Student: The target is a PqqD family protein from Archaeoglobales, possibly just one domain of it: MFLPIPGSKPRKWMRIVIHAVENKWFDDYGEFYTYVIKNADIIEIVDEEDLVHDIMKSVKAWIEDGNSIDQLRELIAIVYGIPEKFIDDILEKVKAELGLVEVQGMLLDPDY

The starting binder is a nanobody: DVQLVESGGGLVNPGGSLRLSCAASGRTISDFTMGWFRQAPGKEREFVVAINWKGRTRDAVSLEGRFTISRDNAKNTVYLQINSLRPEDTAVYYCASSEYRILGLAENPEFMDYWGQGTLVTVSS

Predicted structure:
């Protein structure tokens, strides 16, 4: 799971492993963040540039497999463990870096 | 694309040391995350150690720091230094490379793009 480090510039992300075994659901991100930090080990800190680079590499492969933009959101959330509130922010950066546009629920290369 | 060729495997005594090499060709390894995996007979392929494109390293905690990765960009080669060899270290050792930058992803073989053929290390009992 990757969580952004509050206040970091450029933004940094921490890769974490959660020790909690109970299923817990939170309406508020602040409560979620507090719970996770208390119950997790931080195992890696990465620059957002490197995180976006790796997500770009995965997204390129997933597009070639025929995934829709909604399926890409789900794959980013599952594979990288990024909280839902940040998925669209990350995906917009990936779209910009790859030069892709959304057409009818698909990401396409307009230069192709 | 990248071709990876491991060498240096063989029969060794317990408590000994061994250095494996992985020669890369086709592209420079300075752009890659490089990793070592191993597969014992009848077991799943297991992460050993990796080095990312910035030179940071991560090893499997269960291996107790006995395994060290290094690289020589001038020779386009990575090394695995294995110390305090034990019979349970008997396995085929694989070199792998990835264009992924996040070191923690290198623990999962699905994030590796290119694989070597493997080199057998046998530790006598």

Where do they meet?

Tutor: On a largely acidic patch. The target's helices contribute E49, D50, L51, H53, D54, K57, S58, V79 and Y80, and its strands F2, R15, I43, E44, V46 and D47. The nanobody uses mainly CDR3, with some help from CDR2. Numbering runs sequentially along each chain, with no antibody scheme. All structures and binding effects here are computed, not measured, and may be mistaken.

Student: Each mutation goes into the binder's best version so far, the baseline. Would R101->I in CDR3 leave binding unaffected?

Tutor: No, predicted binding drops sharply. Isoleucine still lies against the target's D50 and H53 and keeps the backbone hydrogen bond to D54, but cannot form arginine's salt bridge with D50. Elsewhere, binder E99 gains a salt bridge with target K57, while binder L103 loses its backbone bond to target E44. The positive charge seems to matter beside this acidic helix.

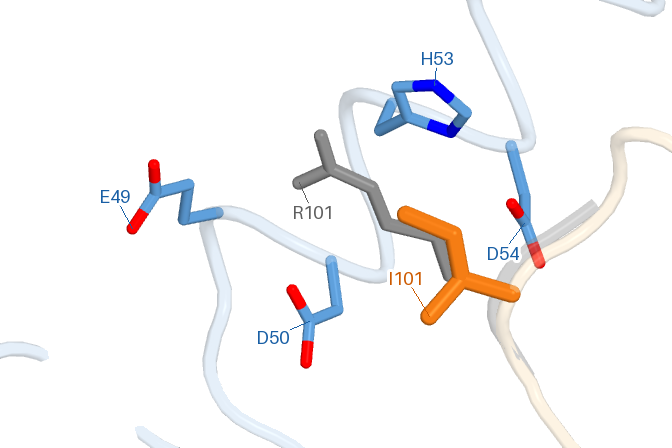
R101->I near the target's E49, D50, H53 and D54, with the old side chain gray, the new one orange and target residues blue. Here and below, any dashes link polar atoms that lie close in one sampled model; some don't hold up in repeat predictions, and the text doesn't count them.

Student: Is D113->V, also in CDR3, an upgrade or a downgrade?

Tutor: A large predicted downgrade. Aspartate forms a salt bridge with the target's K57, which valine cannot do. The mutant has no reliable modelled placement, so its new contacts are unknown.

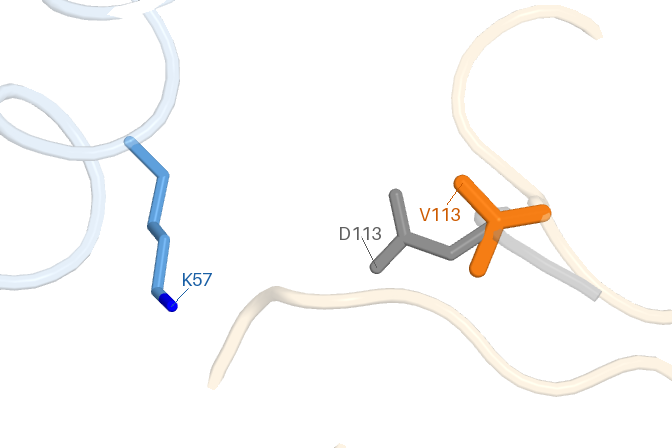
D113->V beside the target's K57.

Student: Where does Y100->L land relative to the baseline?

Tutor: Below it, in the predictions. This CDR3 tyrosine rests on the target's D54 and K57 and hydrogen-bonds to S58; leucine keeps only D54. Binder R101, I102 and L105 pick up contacts, but binder K54 loses its salt bridges to target D47 and D50, and L103 its backbone bond. Tyrosine's reach and hydroxyl may help seat the whole loop.

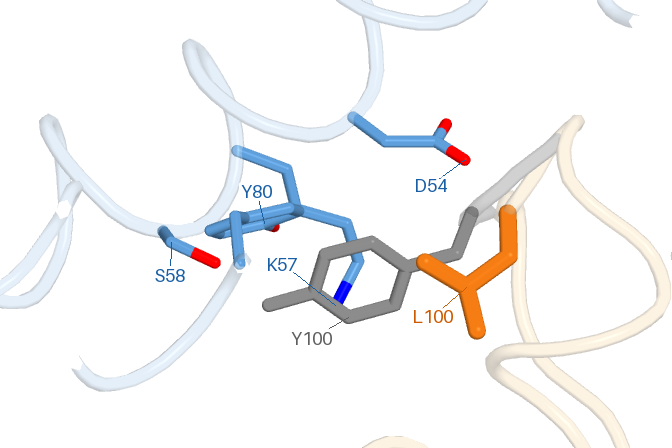
Y100->L with the target's D54, K57, S58 and Y80.

Student: How does L103->I in CDR3 compare with the baseline?

Tutor: It probably matches it in predicted binding. Leucine's contact is a backbone hydrogen bond to the target's E44, whereas isoleucine only grazes that residue. A similar hydrophobic side chain seems tolerated, but with no gain, leucine stays.

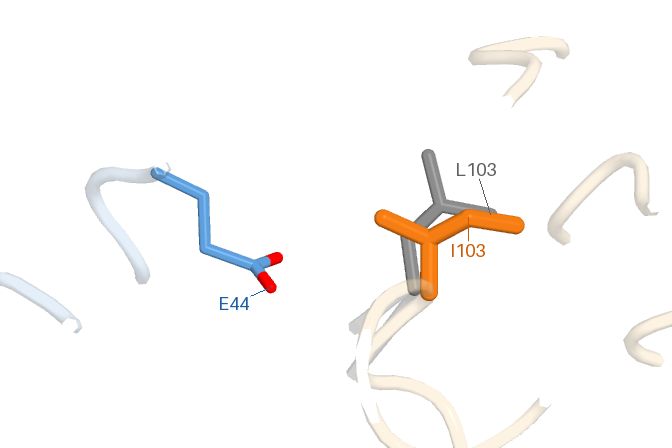
L103->I next to the target's E44.

Student: What is the verdict on D113->S: tighter, looser or the same?

Tutor: Looser, as modelled. The salt bridge to target K57 disappears, serine finds no lasting partner, and binder E99 also leaves K57. Binder W53 gains contacts with target E49 and D50, and binder K54 pairs with E49, without making up the loss. Serine costs less than valine, but both point to a need for the negative charge.

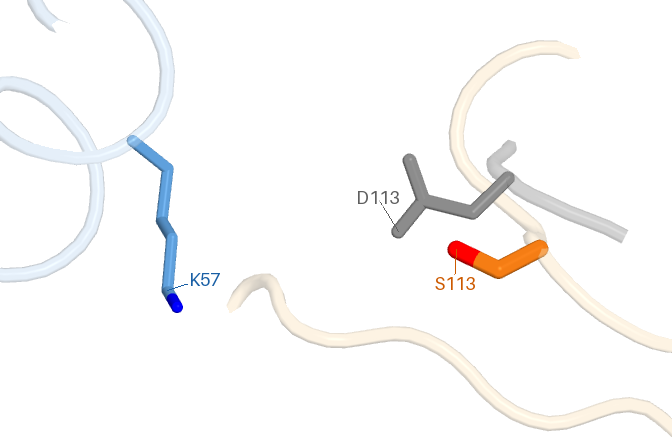
D113->S beside the target's K57.

Student: Is it true that L105->A in CDR3 would make no difference?

Tutor: No, binding is expected to fall. Leucine nestles against the target's D54 and Y80, while alanine makes no consistent contact. It is probably too short to cover that surface.

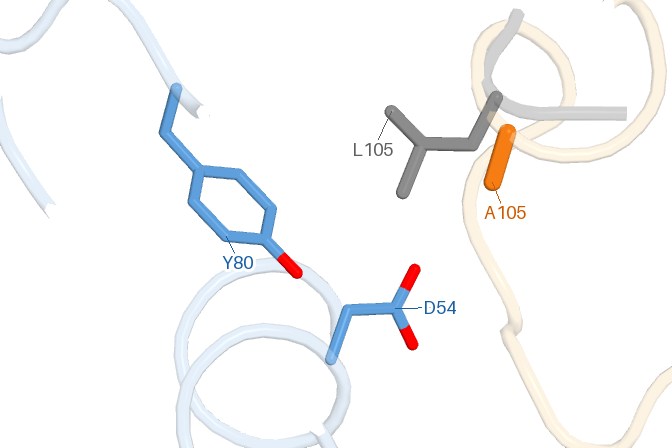
L105->A with the target's D54 and Y80.

Student: Would E99->L in CDR3 be a step up or down?

Tutor: A long step down in predicted binding. Both glutamate and leucine lie against the target's K57, so the contacts don't explain it. Perhaps a negative charge near that lysine helps even without a salt bridge.

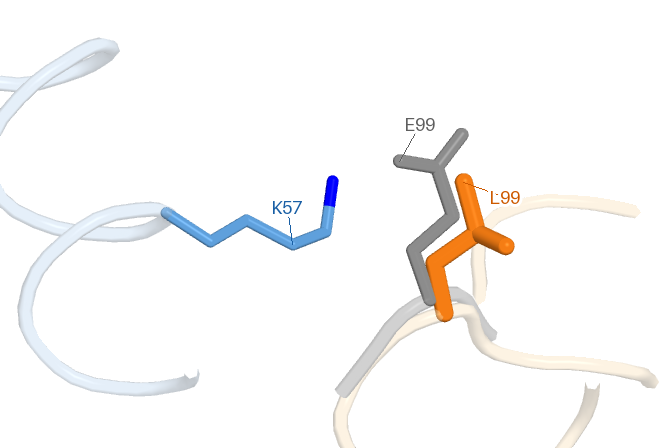
E99->L beside the target's K57.

Student: Where does Y100->G fall against the baseline?

Tutor: It is predicted to fall below. Glycine only brushes the target's D54 and K57, and the bond to S58 is gone. Binder E99 and I102 gain contacts, but binder K54, L103 and L105 lose their links to target D50, E44 and D54, respectively. As with leucine, removing the ring seems to unsettle other parts of the interface.

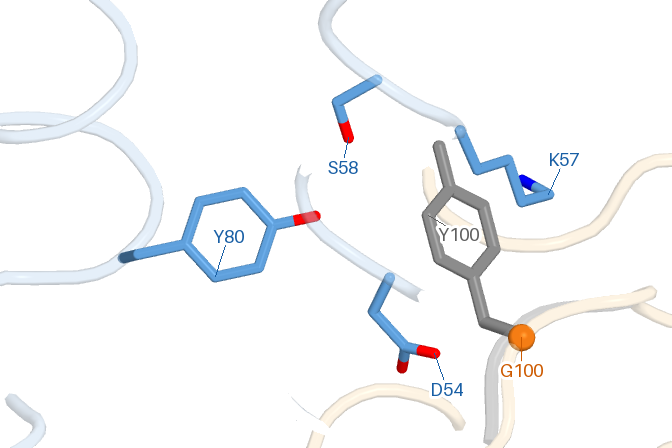
Y100->G with the target's D54, K57, S58 and Y80.

Student: How does Y100->D measure up?

Tutor: It probably underperforms the baseline by a wide margin, and no dependable complex is predicted. Aspartate might seem a partner for the target's K57, but it would also put a negative charge near target D54 and give up the ring's broad contact.

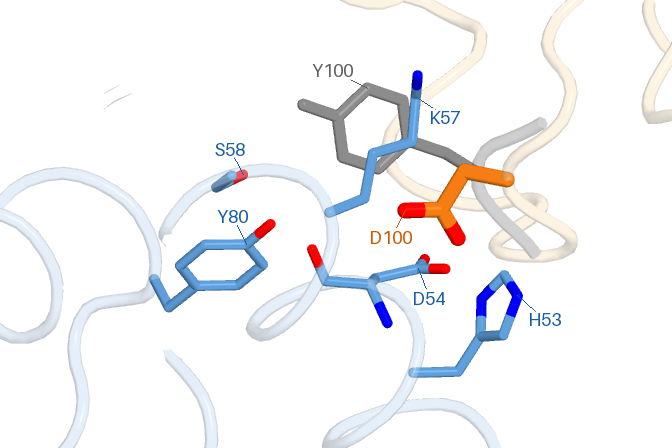
Y100->D laid onto the baseline's pose, with the target's H53, D54, K57, S58 and Y80.

Student: And Y100->E: tighter, looser or the same?

Tutor: Much looser, the predictions say, again with an uncertain placement. Glutamate reaches farther than aspartate, but the extra length evidently doesn't replace tyrosine's fit against the target's D54, K57 and S58.

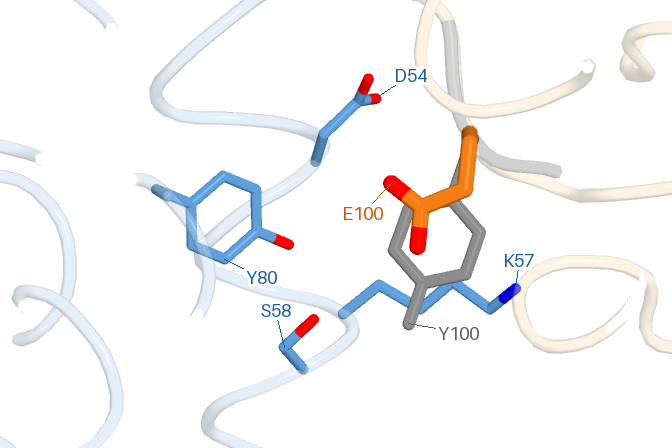
Y100->E with the target's D54, K57, S58 and Y80.

Student: Would binding be unchanged by I102->D in CDR3?

Tutor: No, it is predicted to drop steeply. Isoleucine sits among the target's F2, V46, L51 and D54, with a backbone hydrogen bond to D54. The mutant has no trustworthy pose, plausibly because burying a charge in a mostly hydrophobic pocket edged by acids is costly.

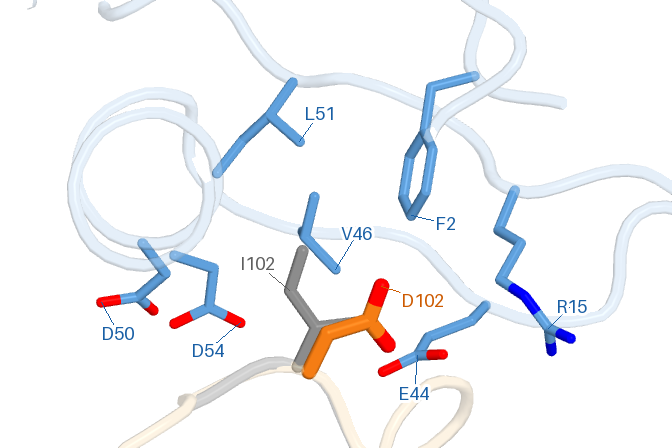
I102->D laid onto the baseline's pose, with the target's F2, R15, E44, V46, D50, L51 and D54.

Student: Is R58->G in CDR2 an upgrade or a downgrade?

Tutor: A predicted upgrade, and it becomes the baseline. The binder's arginine sits close to the target's R15, positive against positive. Glycine has no stable contact with the target, so the gain likely comes from removing repulsion.

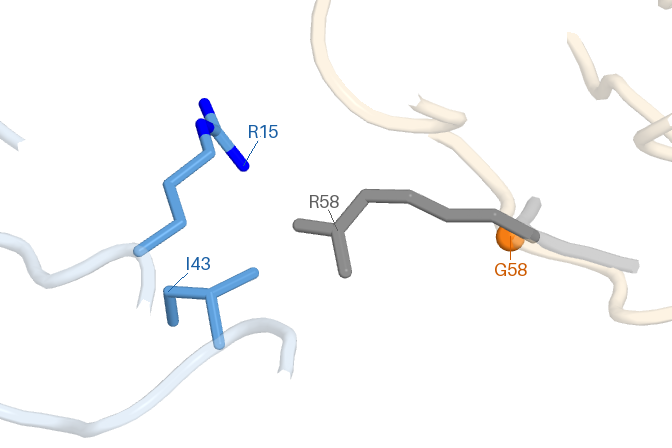
R58->G near the target's R15 and I43.

Student: Where does Y100->R land relative to this new baseline?

Tutor: Far below it, by prediction, with no well-defined pose. Arginine could complement the target's D54, but would also approach the positive K57. Since either charge fares worse than leucine or glycine, this spot between opposite charges appears to suit a neutral residue, tyrosine best among those tried.

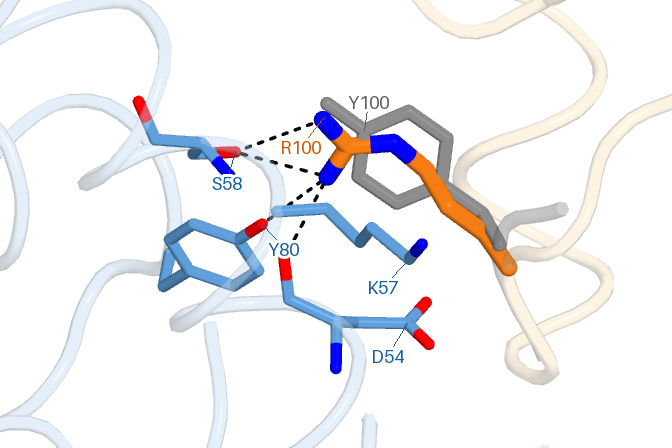
Y100->R with the target's D54, K57, S58 and Y80.

Student: How does G104->T in CDR3 compare with the baseline?

Tutor: It probably outperforms it in predicted binding, so it is carried forward alongside G58. Glycine offers only a backbone hydrogen bond to the target's E44. Threonine keeps that, adds a backbone bond to target R15, hydrogen-bonds to both through its side chain, and fits against R15, I43 and E44. A small side chain with a hydroxyl seems well matched to these charged strand residues, even though binder L105 loses contact with target Y80.

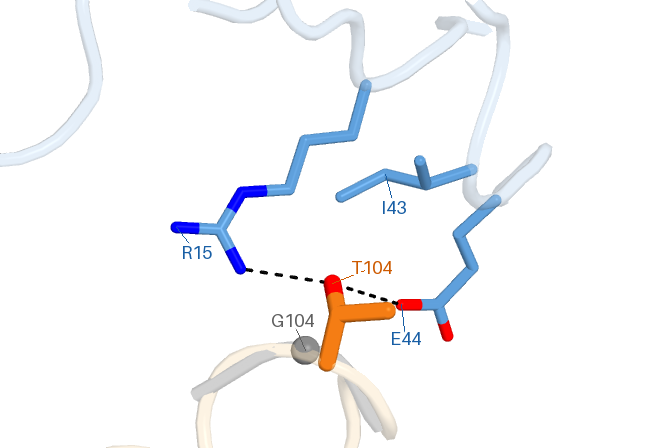
G104->T with the target's R15, I43 and E44.

Student: What is the verdict on T104->M?

Tutor: Looser, as computed. Methionine lies against the target's F2, R15 and Y80 and keeps the backbone bond to E44, but loses the other hydrogen bonds and the contact with I43. Binder L105 regains target Y80, and binder W53 meets target D50. Threonine's polar contacts appear to be worth more than this added packing, so it stays.

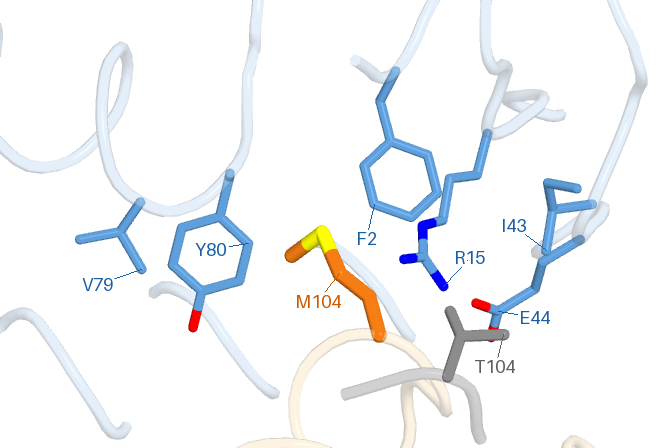
T104->M with the target's F2, R15, I43, E44, V79 and Y80.

Student: Would L103->S leave binding as it is?

Tutor: No, predicted binding declines. Serine keeps the backbone bond to the target's E44 and even adds a side-chain hydrogen bond to it, so the contacts don't account for the loss. Given that isoleucine is tolerated, hydrophobic bulk here may support the loop's shape.

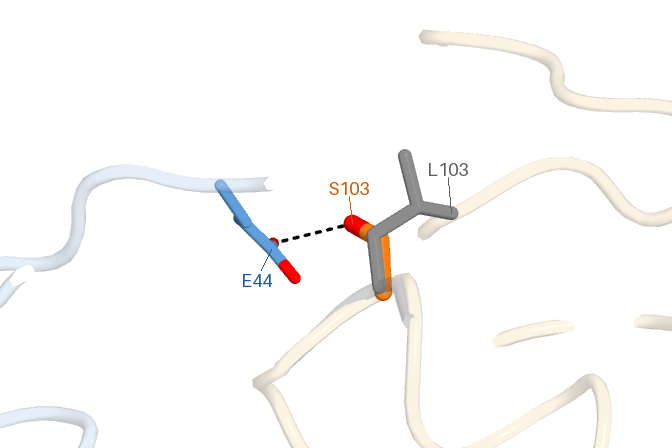
L103->S next to the target's E44.

Student: Which design comes out best overall?

Tutor: The one with R58->G and G104->T, predicted to bind far better than the start, with a confidently modelled interface: DVQLVESGGGLVNPGGSLRLSCAASGRTISDFTMGWFRQAPGKEREFVVAINWKGRTGDAVSLEGRFTISRDNAKNTVYLQINSLRPEDTAVYYCASSEYRILTLAENPEFMDYWGQGTLVTVSS

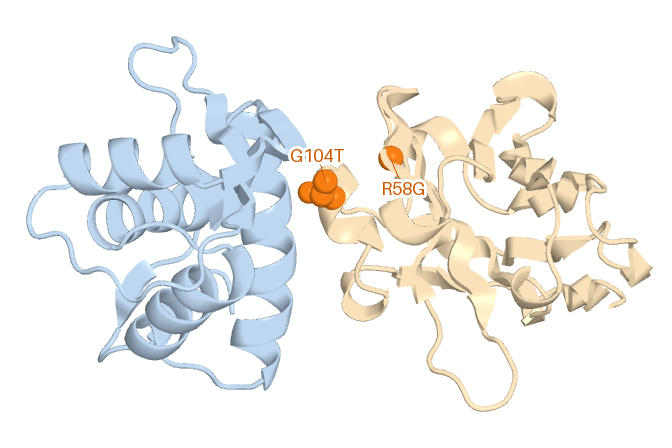
The whole final complex, with the target pale blue, the binder pale orange and the side chains that differ from the start as orange spheres.

Student: So what does this target want from a binder?

Tutor: The predictions favor a CDR3 that matches each part of the site. Along the helix, that means a positive R101 for the target's D50, acidic E99 and D113 near its K57, and a neutral, aromatic Y100 spanning its D54, K57 and S58. Binder K54 in CDR2 also pairs with target D47 and D50, though no mutant tests it.

They also favor hydrophobic side chains at binder positions 102 to 105, with one exception. I102 fills the pocket formed by target F2, V46 and L51, position 103 takes leucine or isoleucine, and 105 does better with leucine than alanine. The exception is 104, where a small, polar threonine hydrogen-bonds to target R15 and E44.

They disfavor a positive charge at binder position 58 near target R15, either charge at 100, an acid at 102, serine at 103, methionine in place of T104, and stripping the charge from 99, 101 or 113.